# Substitutions in a minibinder against a Halomonas phosphoribosyltransferase domain-containing protein

The binder covers a mostly helical surface of a phosphoribosyltransferase domain-containing protein from Halomonas, where leucines and alanines lie among charged and polar side chains. The starting design has 70 residues and meets this surface with its first and third helices. All structures and binding effects described here are computational predictions, with no experimental measurement behind them.

Target sequence: MPPAYTACHAPLLYRGEVQQLVQRFKFHADRHAGQLLVSLLAAQLRAVPDLERPEALLAVPADAARARQRGLQHAEWLVRQLAARLSLPVIEARRQRQGTAQRGLSRSARLRNMRGGFQVDGTLPRHVALVDDVMTTGATMEHLARCCLRSGADRVDAWAMARTPASRV

Starting binder sequence: SLEEIFEALIKIFNKANELYKKKKSKNEEATFSDAFDKLLQIDDSDSEEEKKRKEQMKKIARKVFEEYKK

Folding the sequences together gives this model.
């Protein structure tokens, strides 16, 4: 079955020096490593012939464990840096609360929360690109892309700084 | 191959950072930009292909240089 996202761009293979660079950014707050990662993704995108330009970028939300750590949202920082370089707006998405958290919600709130495990406020532009730091199986991108399509997008692309060797990218 | 250029640039970035940290631990009269630029310096003995690769790496890395100057 084809993925819900149309195109996928991830310039780096997540191993060796790339893995070390990503880990320095994520775990040691090395913003210079982050700027390099953003520069490489931007260069990859500029090198794509006839790239279909999205109308907005959307950061993949951190999972609940990272949110509780109260650390920097690494994907959101990267997306904002990339967005500034490409002159694109950024749209926020949130992870849905799990079943017990939904029991106190109204019917309309529960229906909104059933959009594939993510929430997006309002109606999305026709073409958006999702951005994450490392793409593994693509499952998170797939789920968020389905949410975006249900929220008004006609096309969703998946962009990441790196991909694991087992990815289909 | 753009991927090969990216991997080379990451290696140069890491080496420059090692050199920069070593100098900062001694007397701090160094910048990452100087170390990084020196590693990307085009030499007359470089082939035309290597010169093009270095120019491409410098262009990609421009924002990193700007961030280090802050």
């Amino acid at each position: 079955m084809p993925p819900a996202y149309t195109a996928c761009h991830a310039p780096l293979l997540y191993r060796g020096e790339v893995q070390q660079l990503v880990q320095r950014f994520k775990f040691h707050a090395d913003r210079h490593a982050g700027q390099l990662l953003v520069s490489l993704l931007a260069a990859q995108l500029r090198a794509v012939p006839d790239l279909e330009r999205p109308e907005a970028l959307l950061a993949v939300p951190a999972d609940a464990a990272r949110a509780r750590q109260r650390g920097l949202q690494h994907a959101e920082w990267l997306v904002r840096q990339l967005a500034a370089r490409l002159s694109l707006p950024v749209i926020e998405a949130r992870r849905q609360r799990q079943g017990t958290a939904q029991r106190g919600l109204s019917r309309s709130a529960r229906l909104r929360n059933m959009r594939g495990g993510f929430q997006v406020d309002g109606t999305l532009p026709r073409h958006v690109a999702l951005v994450d730091d490392v793409m593994t199986t693509g499952a998170t991108m797939e789920h968020l892309a389905r949410c975006c399509l249900r929220s008004g997008a006609d096309r969703v692309d998946a962009w990441a700084m790196a991909r694991t060797p087992a990815s289909r990218v | 191959s753009l991927e090969e250029i990216f991997e080379a640039l990451i290696k140069i970035f890491n080496k420059a950072n090692e050199l920069y940290k070593k100098k900062k631990s001694k007397n701090e009269e160094a910048t990452f930009s100087d170390a990084f630029d020196k590693l990307l310096q085009i030499d007359d003995s470089d082939s035309e292909e290597e010169k093009k690769r270095k120019e491409q790496m410098k262009k990609i890395a421009r924002k990193v240089f700007e961030e280090y100057k802050k």

Each candidate makes one substitution in the binder and is compared with the working design, meaning the best sequence up to that point.

(1) F6->H changes a helix 1 phenylalanine that lies against target P11, L12, L40, A43 and Q44. Predicted affinity is far lower, and the starting design is kept. The complex cannot be modelled reliably, perhaps because the smaller, more polar imidazole is a poor match for this largely nonpolar patch.

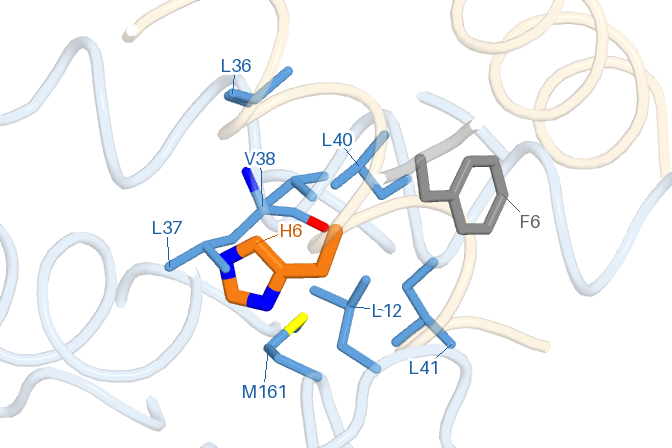
F6->H overlaid on the earlier pose near target L12, L36 and L40, with the old side chain gray, the new one orange and target residues blue. Each close-up shows one of several predicted models, with close polar atoms joined by dashes; some don't hold up in repeat predictions, and the text doesn't count them.

(2) F32->M alters a helix 2 residue that has no persistent contact with the target. The substitution is predicted to be tolerated, with no real gain, and is not carried forward. Methionine also stays clear of the target, which may explain the indifference. The hydrogen bond from binder N14 to target E17 disappears without evident cost.

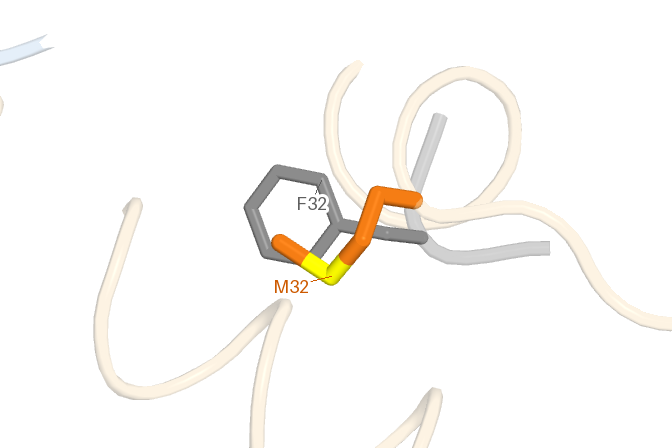
F32->M, with no target residue near enough to be drawn.

(3) E3->Q removes the charge from a helix 1 glutamate that forms a salt bridge with target R163. Predicted affinity is about the same, so E3 stays. Glutamine rests against target L13 and hydrogen-bonds to its backbone. Binder F6 loses several contacts, while binder E7, V64 and E67 gain others. The salt bridge appears replaceable, possibly because these changes offset one another.

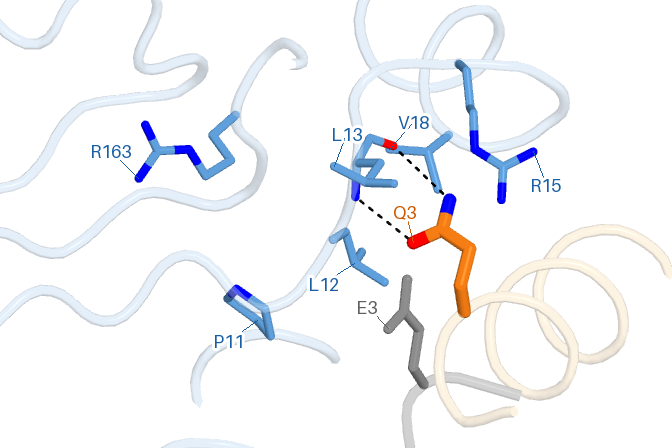
E3->Q with target L12, L13 and R163.

(4) K63->Y replaces a helix 3 lysine that leans on target R85. The candidate is a poorer predicted binder and is set aside. Tyrosine lies against target S39, A42 and R46, leaving binder E67 to meet R85. The contacts offer no clear cause, although a rigid ring may fit this edge less easily than a flexible lysine.

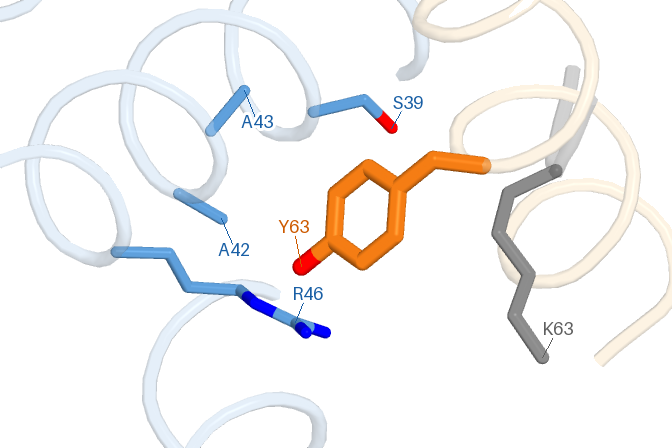
K63->Y near target S39, A42 and R46, with the old binder overlaid on the new pose.

(5) I10->V shortens a helix 1 side chain seated among target L12, E17, L21 and L40. Predicted affinity is higher, and this candidate becomes the working design. Valine keeps L12, E17 and L21 and exchanges L40 for V18. Binder N14 gains a hydrogen bond to the backbone of target E17 and binder F32 reaches target H32, although binder F6 leaves target L12. A smaller but still hydrophobic side chain may let the helix settle more favorably.

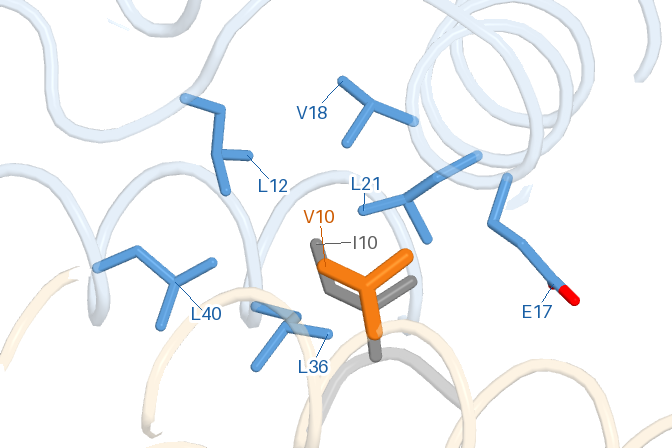
I10->V among target L12, E17, V18, L21 and L40.

(6) L9->M changes a helix 1 leucine that now only grazes target L36 and L40. The substitution is predicted to be severely damaging and is dropped. Methionine retains a marginal contact with L40, and binder V64 loses target Q35 and L36. So large an effect from so little direct contact suggests that leucine helps to position helix 3 relative to helix 1.

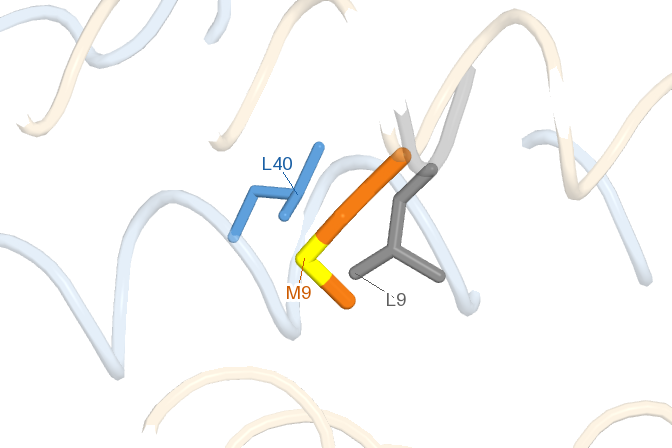
L9->M beside target L40.

(7) N17->D puts a negative charge on a helix 1 residue that hydrogen-bonds to target R24. The candidate is inferior by the score, and N17 is retained. Aspartate forms a salt bridge with R24, so the contacts alone do not account for the decline. The cost of stripping water from a carboxylate, or repulsion from nearby target D30, might outweigh the pairing.

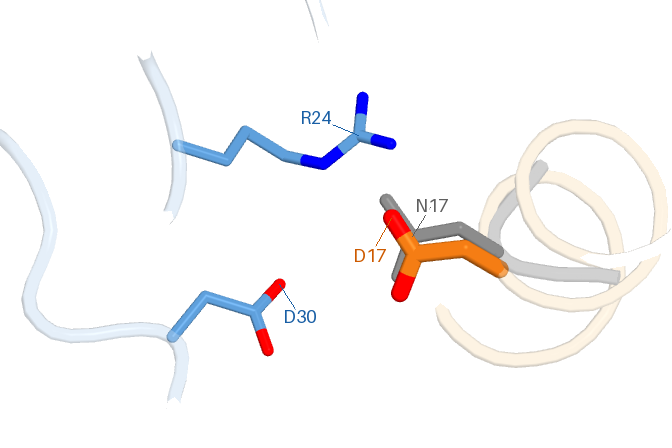
N17->D with target R24 and D30.

(8) Y68->F removes the hydroxyl from a helix 3 tyrosine that rests against target H32. Predicted affinity is essentially unchanged, and the working design keeps tyrosine. Phenylalanine makes the same contact, while binder F32 loses its own with H32. The hydroxyl seems to contribute little.

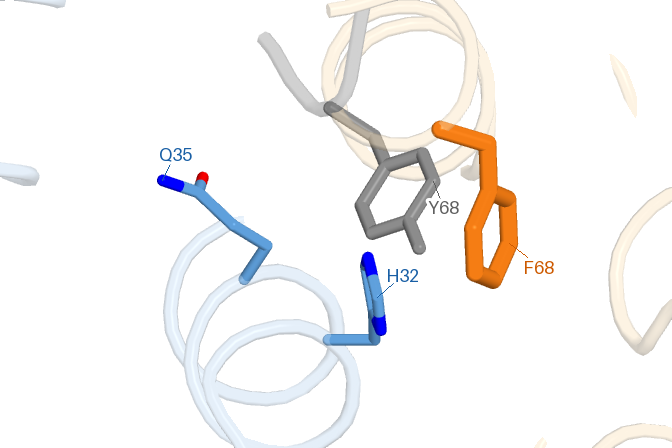
Y68->F with target H32 and Q35.

(9) F6->H is now made alongside V10, in a design where F6 touches target P11, L40, A43 and Q44. This is a much poorer predicted binder and is not kept. As in candidate 1, no dependable arrangement of the complex emerges, so the difficulty with histidine does not seem to depend on whether position 10 is isoleucine or valine.

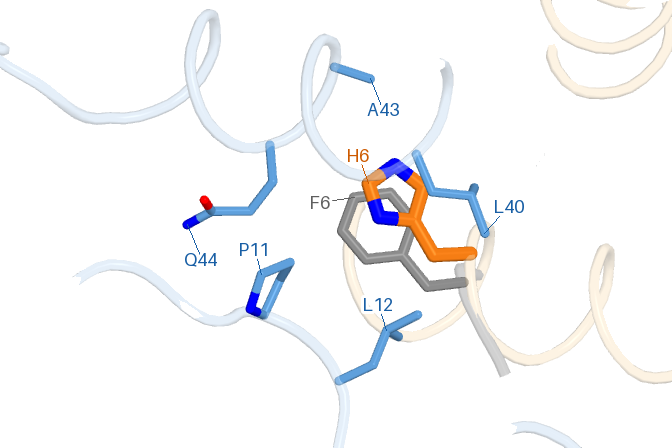
F6->H with target P11, L12, L40, A43 and Q44.

(10) F6->K exchanges the same ring, against target P11, L40, A43 and Q44, for a flexible, positively charged chain. Predicted affinity is far lower, and F6 stays. The binder's placement becomes uncertain. Lysine probably cannot reproduce the broad nonpolar face of the ring, and its charge would be costly to bury.

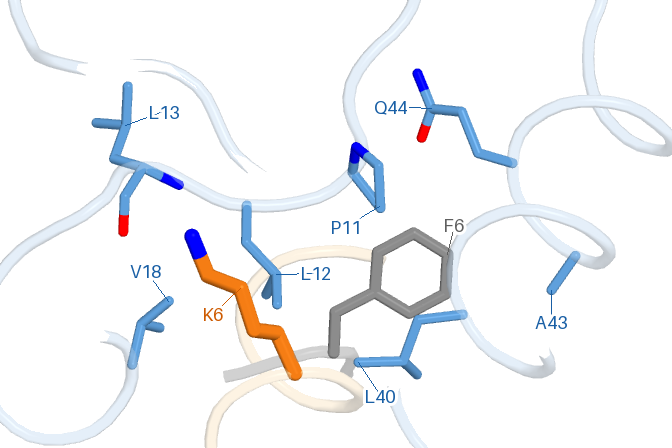
F6->K overlaid on the earlier pose near target P11, L12, L40, A43 and Q44.

(11) F6->A reduces the side chain covering target P11, L40, A43 and Q44 to a methyl group. The candidate is greatly inferior by the score and is discarded. Alanine reaches only L40, while binder L2 picks up target Q44. Since alanine is nonpolar and favors helices, the result suggests that the position needs bulk as well as hydrophobicity.

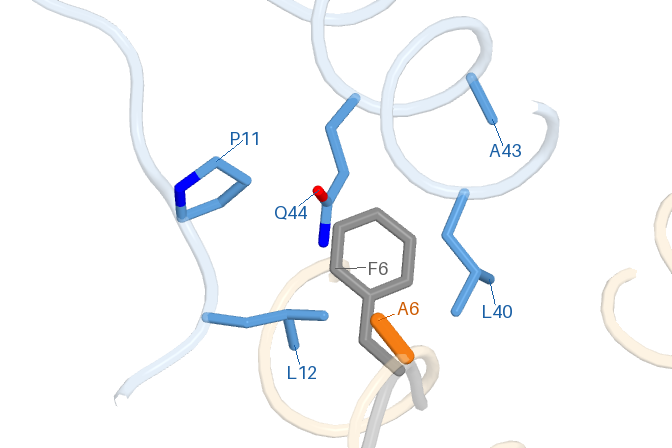
F6->A with target P11, L40, A43 and Q44.

(12) V10->T swaps a methyl for a hydroxyl in the side chain that contacts target L12, E17, V18 and L21. The substitution is predicted to be highly damaging, and valine remains. The modelled binding mode is too uncertain to assign contacts. Threonine closely resembles valine in shape, so the likely problem is a polar group confined among hydrophobic side chains.

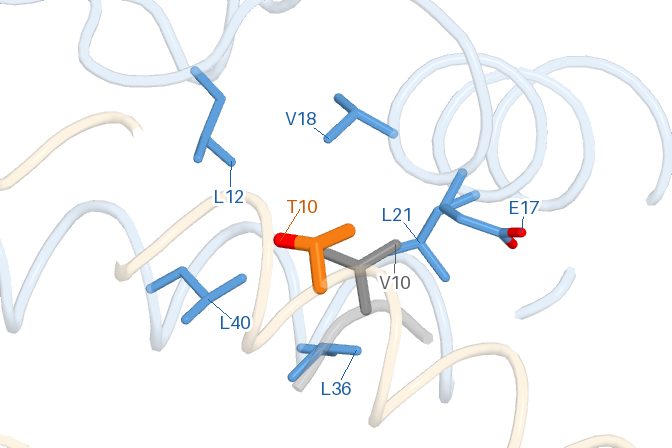
V10->T among target L12, E17, V18 and L21.

(13) F13->Y adds a hydroxyl to the helix 1 ring that sits among target L21, H32, A33 and L36. Predicted affinity is much lower, so the working design is unchanged. Tyrosine preserves these contacts and hydrogen-bonds to the backbone of A33, but binder I60 loses target S39 and A43. Accommodating the hydroxyl may shift the binder enough to loosen helix 3, at a cost the new bond does not repay.

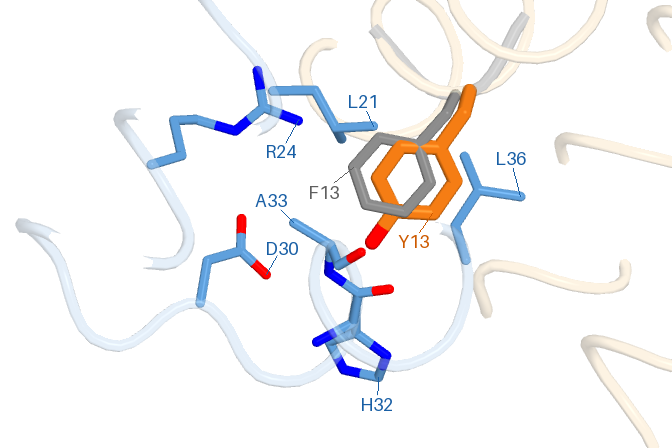
F13->Y with target L21, H32, A33 and L36.

(14) F6->Q places a neutral amide where the ring meets target P11, L40, A43 and Q44. The result is a far poorer predicted binder, which is not adopted. Its position on the target cannot be established with confidence. Together with histidine, lysine and alanine, this points to a need for a large nonpolar surface here.

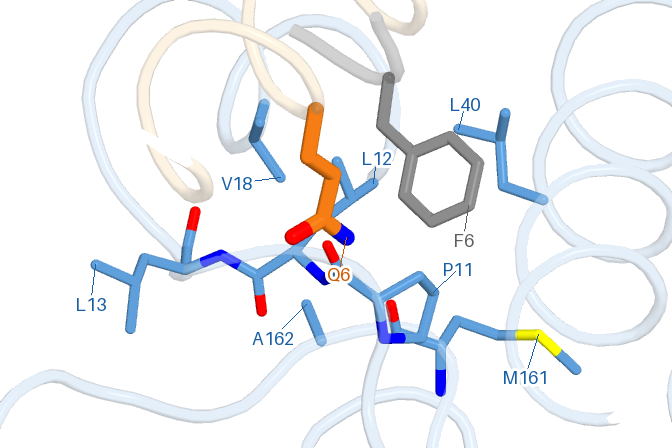
F6->Q overlaid on the earlier pose near target P11, L12, V18 and L40.

(15) F13->V substitutes a short, branched side chain for the ring contacting target L21, H32, A33 and L36. It is predicted to be strongly damaging, and F13 is kept. No trustworthy model of the complex is obtained. Valine presumably leaves the site underfilled. Given the tyrosine result, the site appears selective for both size and nonpolar character.

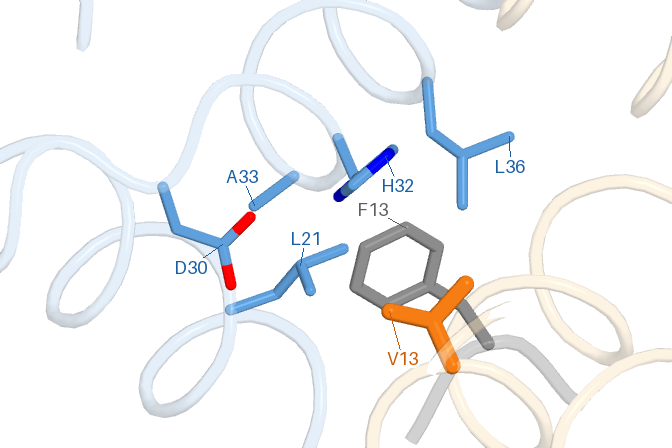
F13->V with target L21, H32, A33 and L36.

(16) K11->Q neutralizes a helix 1 lysine that lies along target E17. The change is predicted to be tolerated but offers no advantage, so K11 stays. Glutamine touches E17 too. The lysine was not modelled as forming a salt bridge, which may be why its charge matters little.

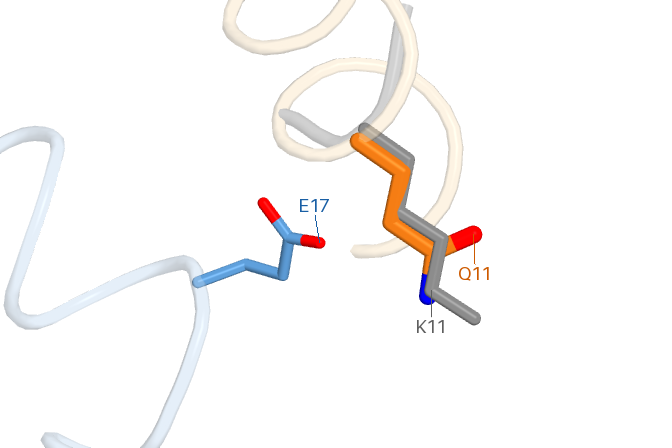
K11->Q beside target E17.

(17) N14->F replaces a helix 1 asparagine that hydrogen-bonds to target E17, including its backbone. The substitution is predicted to be advantageous and joins V10 in the working design. The hydrogen bonds are gone, as is the contact between binder K11 and E17, but the ring spreads over target E17, Q20, L21 and R24. Covering the leucine and the aliphatic portions of its polar neighbors is probably worth more than hydrogen bonds that compete with water.

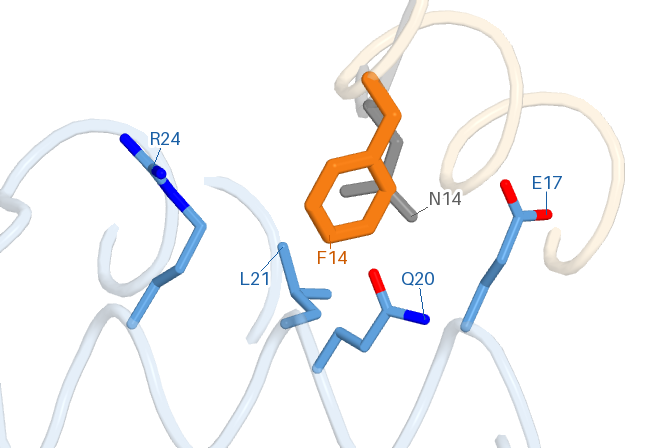
N14->F with target E17, Q20, L21 and R24.

(18) F6->G, made in the design carrying V10 and F14, deletes the side chain that touches target P11, L40, A43 and Q44. Predicted affinity is lower, and F6 is retained. Glycine only brushes target L12 and L40. Binder L2 gains target A43 and Q44 and binder E3 gains target L13, while binder V10 loses target L12. The penalty is milder than for alanine, perhaps because F14 now helps hold the helix, but the differing backgrounds prevent a direct comparison.

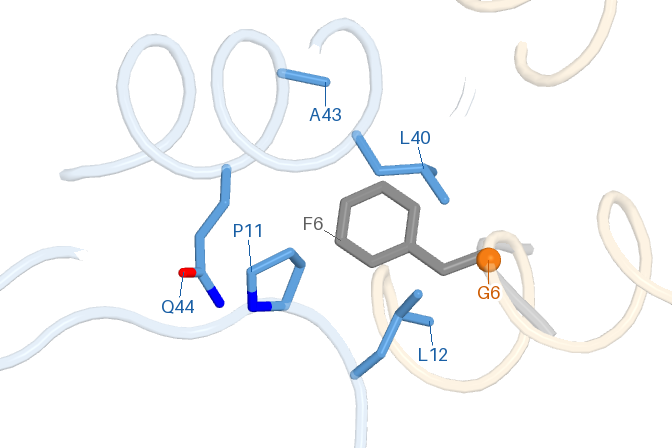
F6->G with target P11, L12, L40, A43 and Q44.

(19) L9->H puts an imidazole in place of the leucine that lightly touches target L36 and L40. The candidate is far inferior by the score and is not carried forward. Histidine lies against L40, and contacts along helix 3 change: binder Y68 gains target Q35, and binder K63 leaves target R85 and approaches the similarly charged R46. As with methionine, the loss may arise from disturbing how the binder's helices sit together.

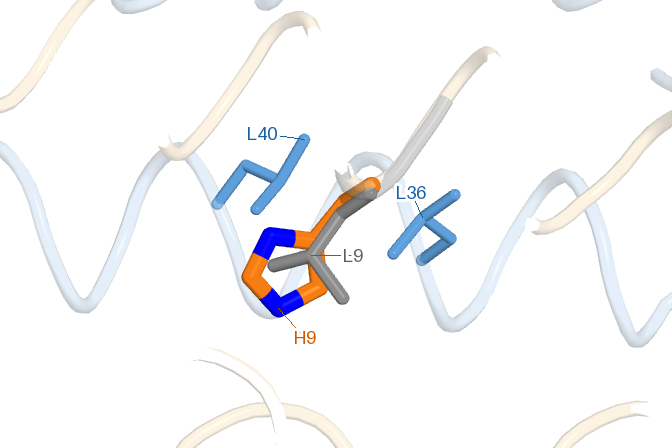
L9->H with target L36 and L40.

The best design overall combines I10->V and N14->F. It is a far better predicted binder than the starting design, and its interface is modelled with confidence.

Final binder sequence: SLEEIFEALVKIFFKANELYKKKKSKNEEATFSDAFDKLLQIDDSDSEEEKKRKEQMKKIARKVFEEYKK

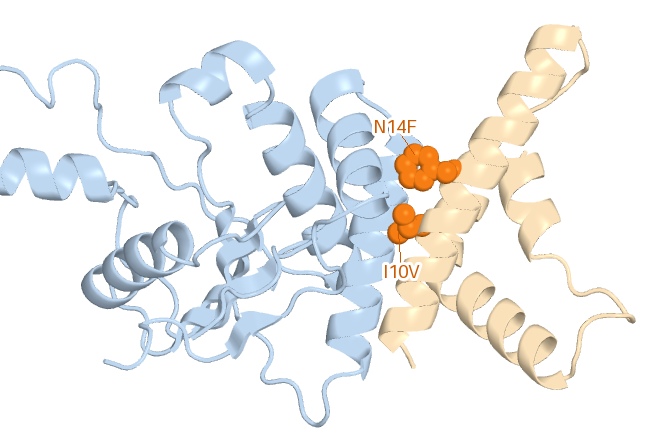
The final complex, with the target pale blue, the binder pale orange and the side chains introduced by I10->V and N14->F as orange spheres.

For this target, the predictions favor a hydrophobic stripe along binder helix 1. Position 6 calls for a large nonpolar ring over target P11, L40, A43 and Q44. Position 10 does best with a compact valine against target L12, V18 and L21. Position 13 prefers phenylalanine among target L21, H32, A33 and L36, and position 14 benefits from another over target E17, Q20, L21 and R24. Leucine is favored at position 9 despite its scant contact, possibly for structural support.

On helix 3, binder I60 and V64 cover target Q35, L36, S39 and A43, and binder E67 forms a salt bridge with target R31. These positions were not varied, nor was binder K21, which lies near the like charge of target R24. Binder positions 3, 11, 32 and 68 each accept the conservative replacement tried.

The predictions argue against polar side chains at binder positions 6, 9, 10 and 13, against shrinking F6 or F13, and against methionine at 9, aspartate at 17 or tyrosine at 63. On this surface, well-fitted nonpolar contact is the better guide to predicted affinity, and an added hydrogen bond or salt bridge can accompany a loss.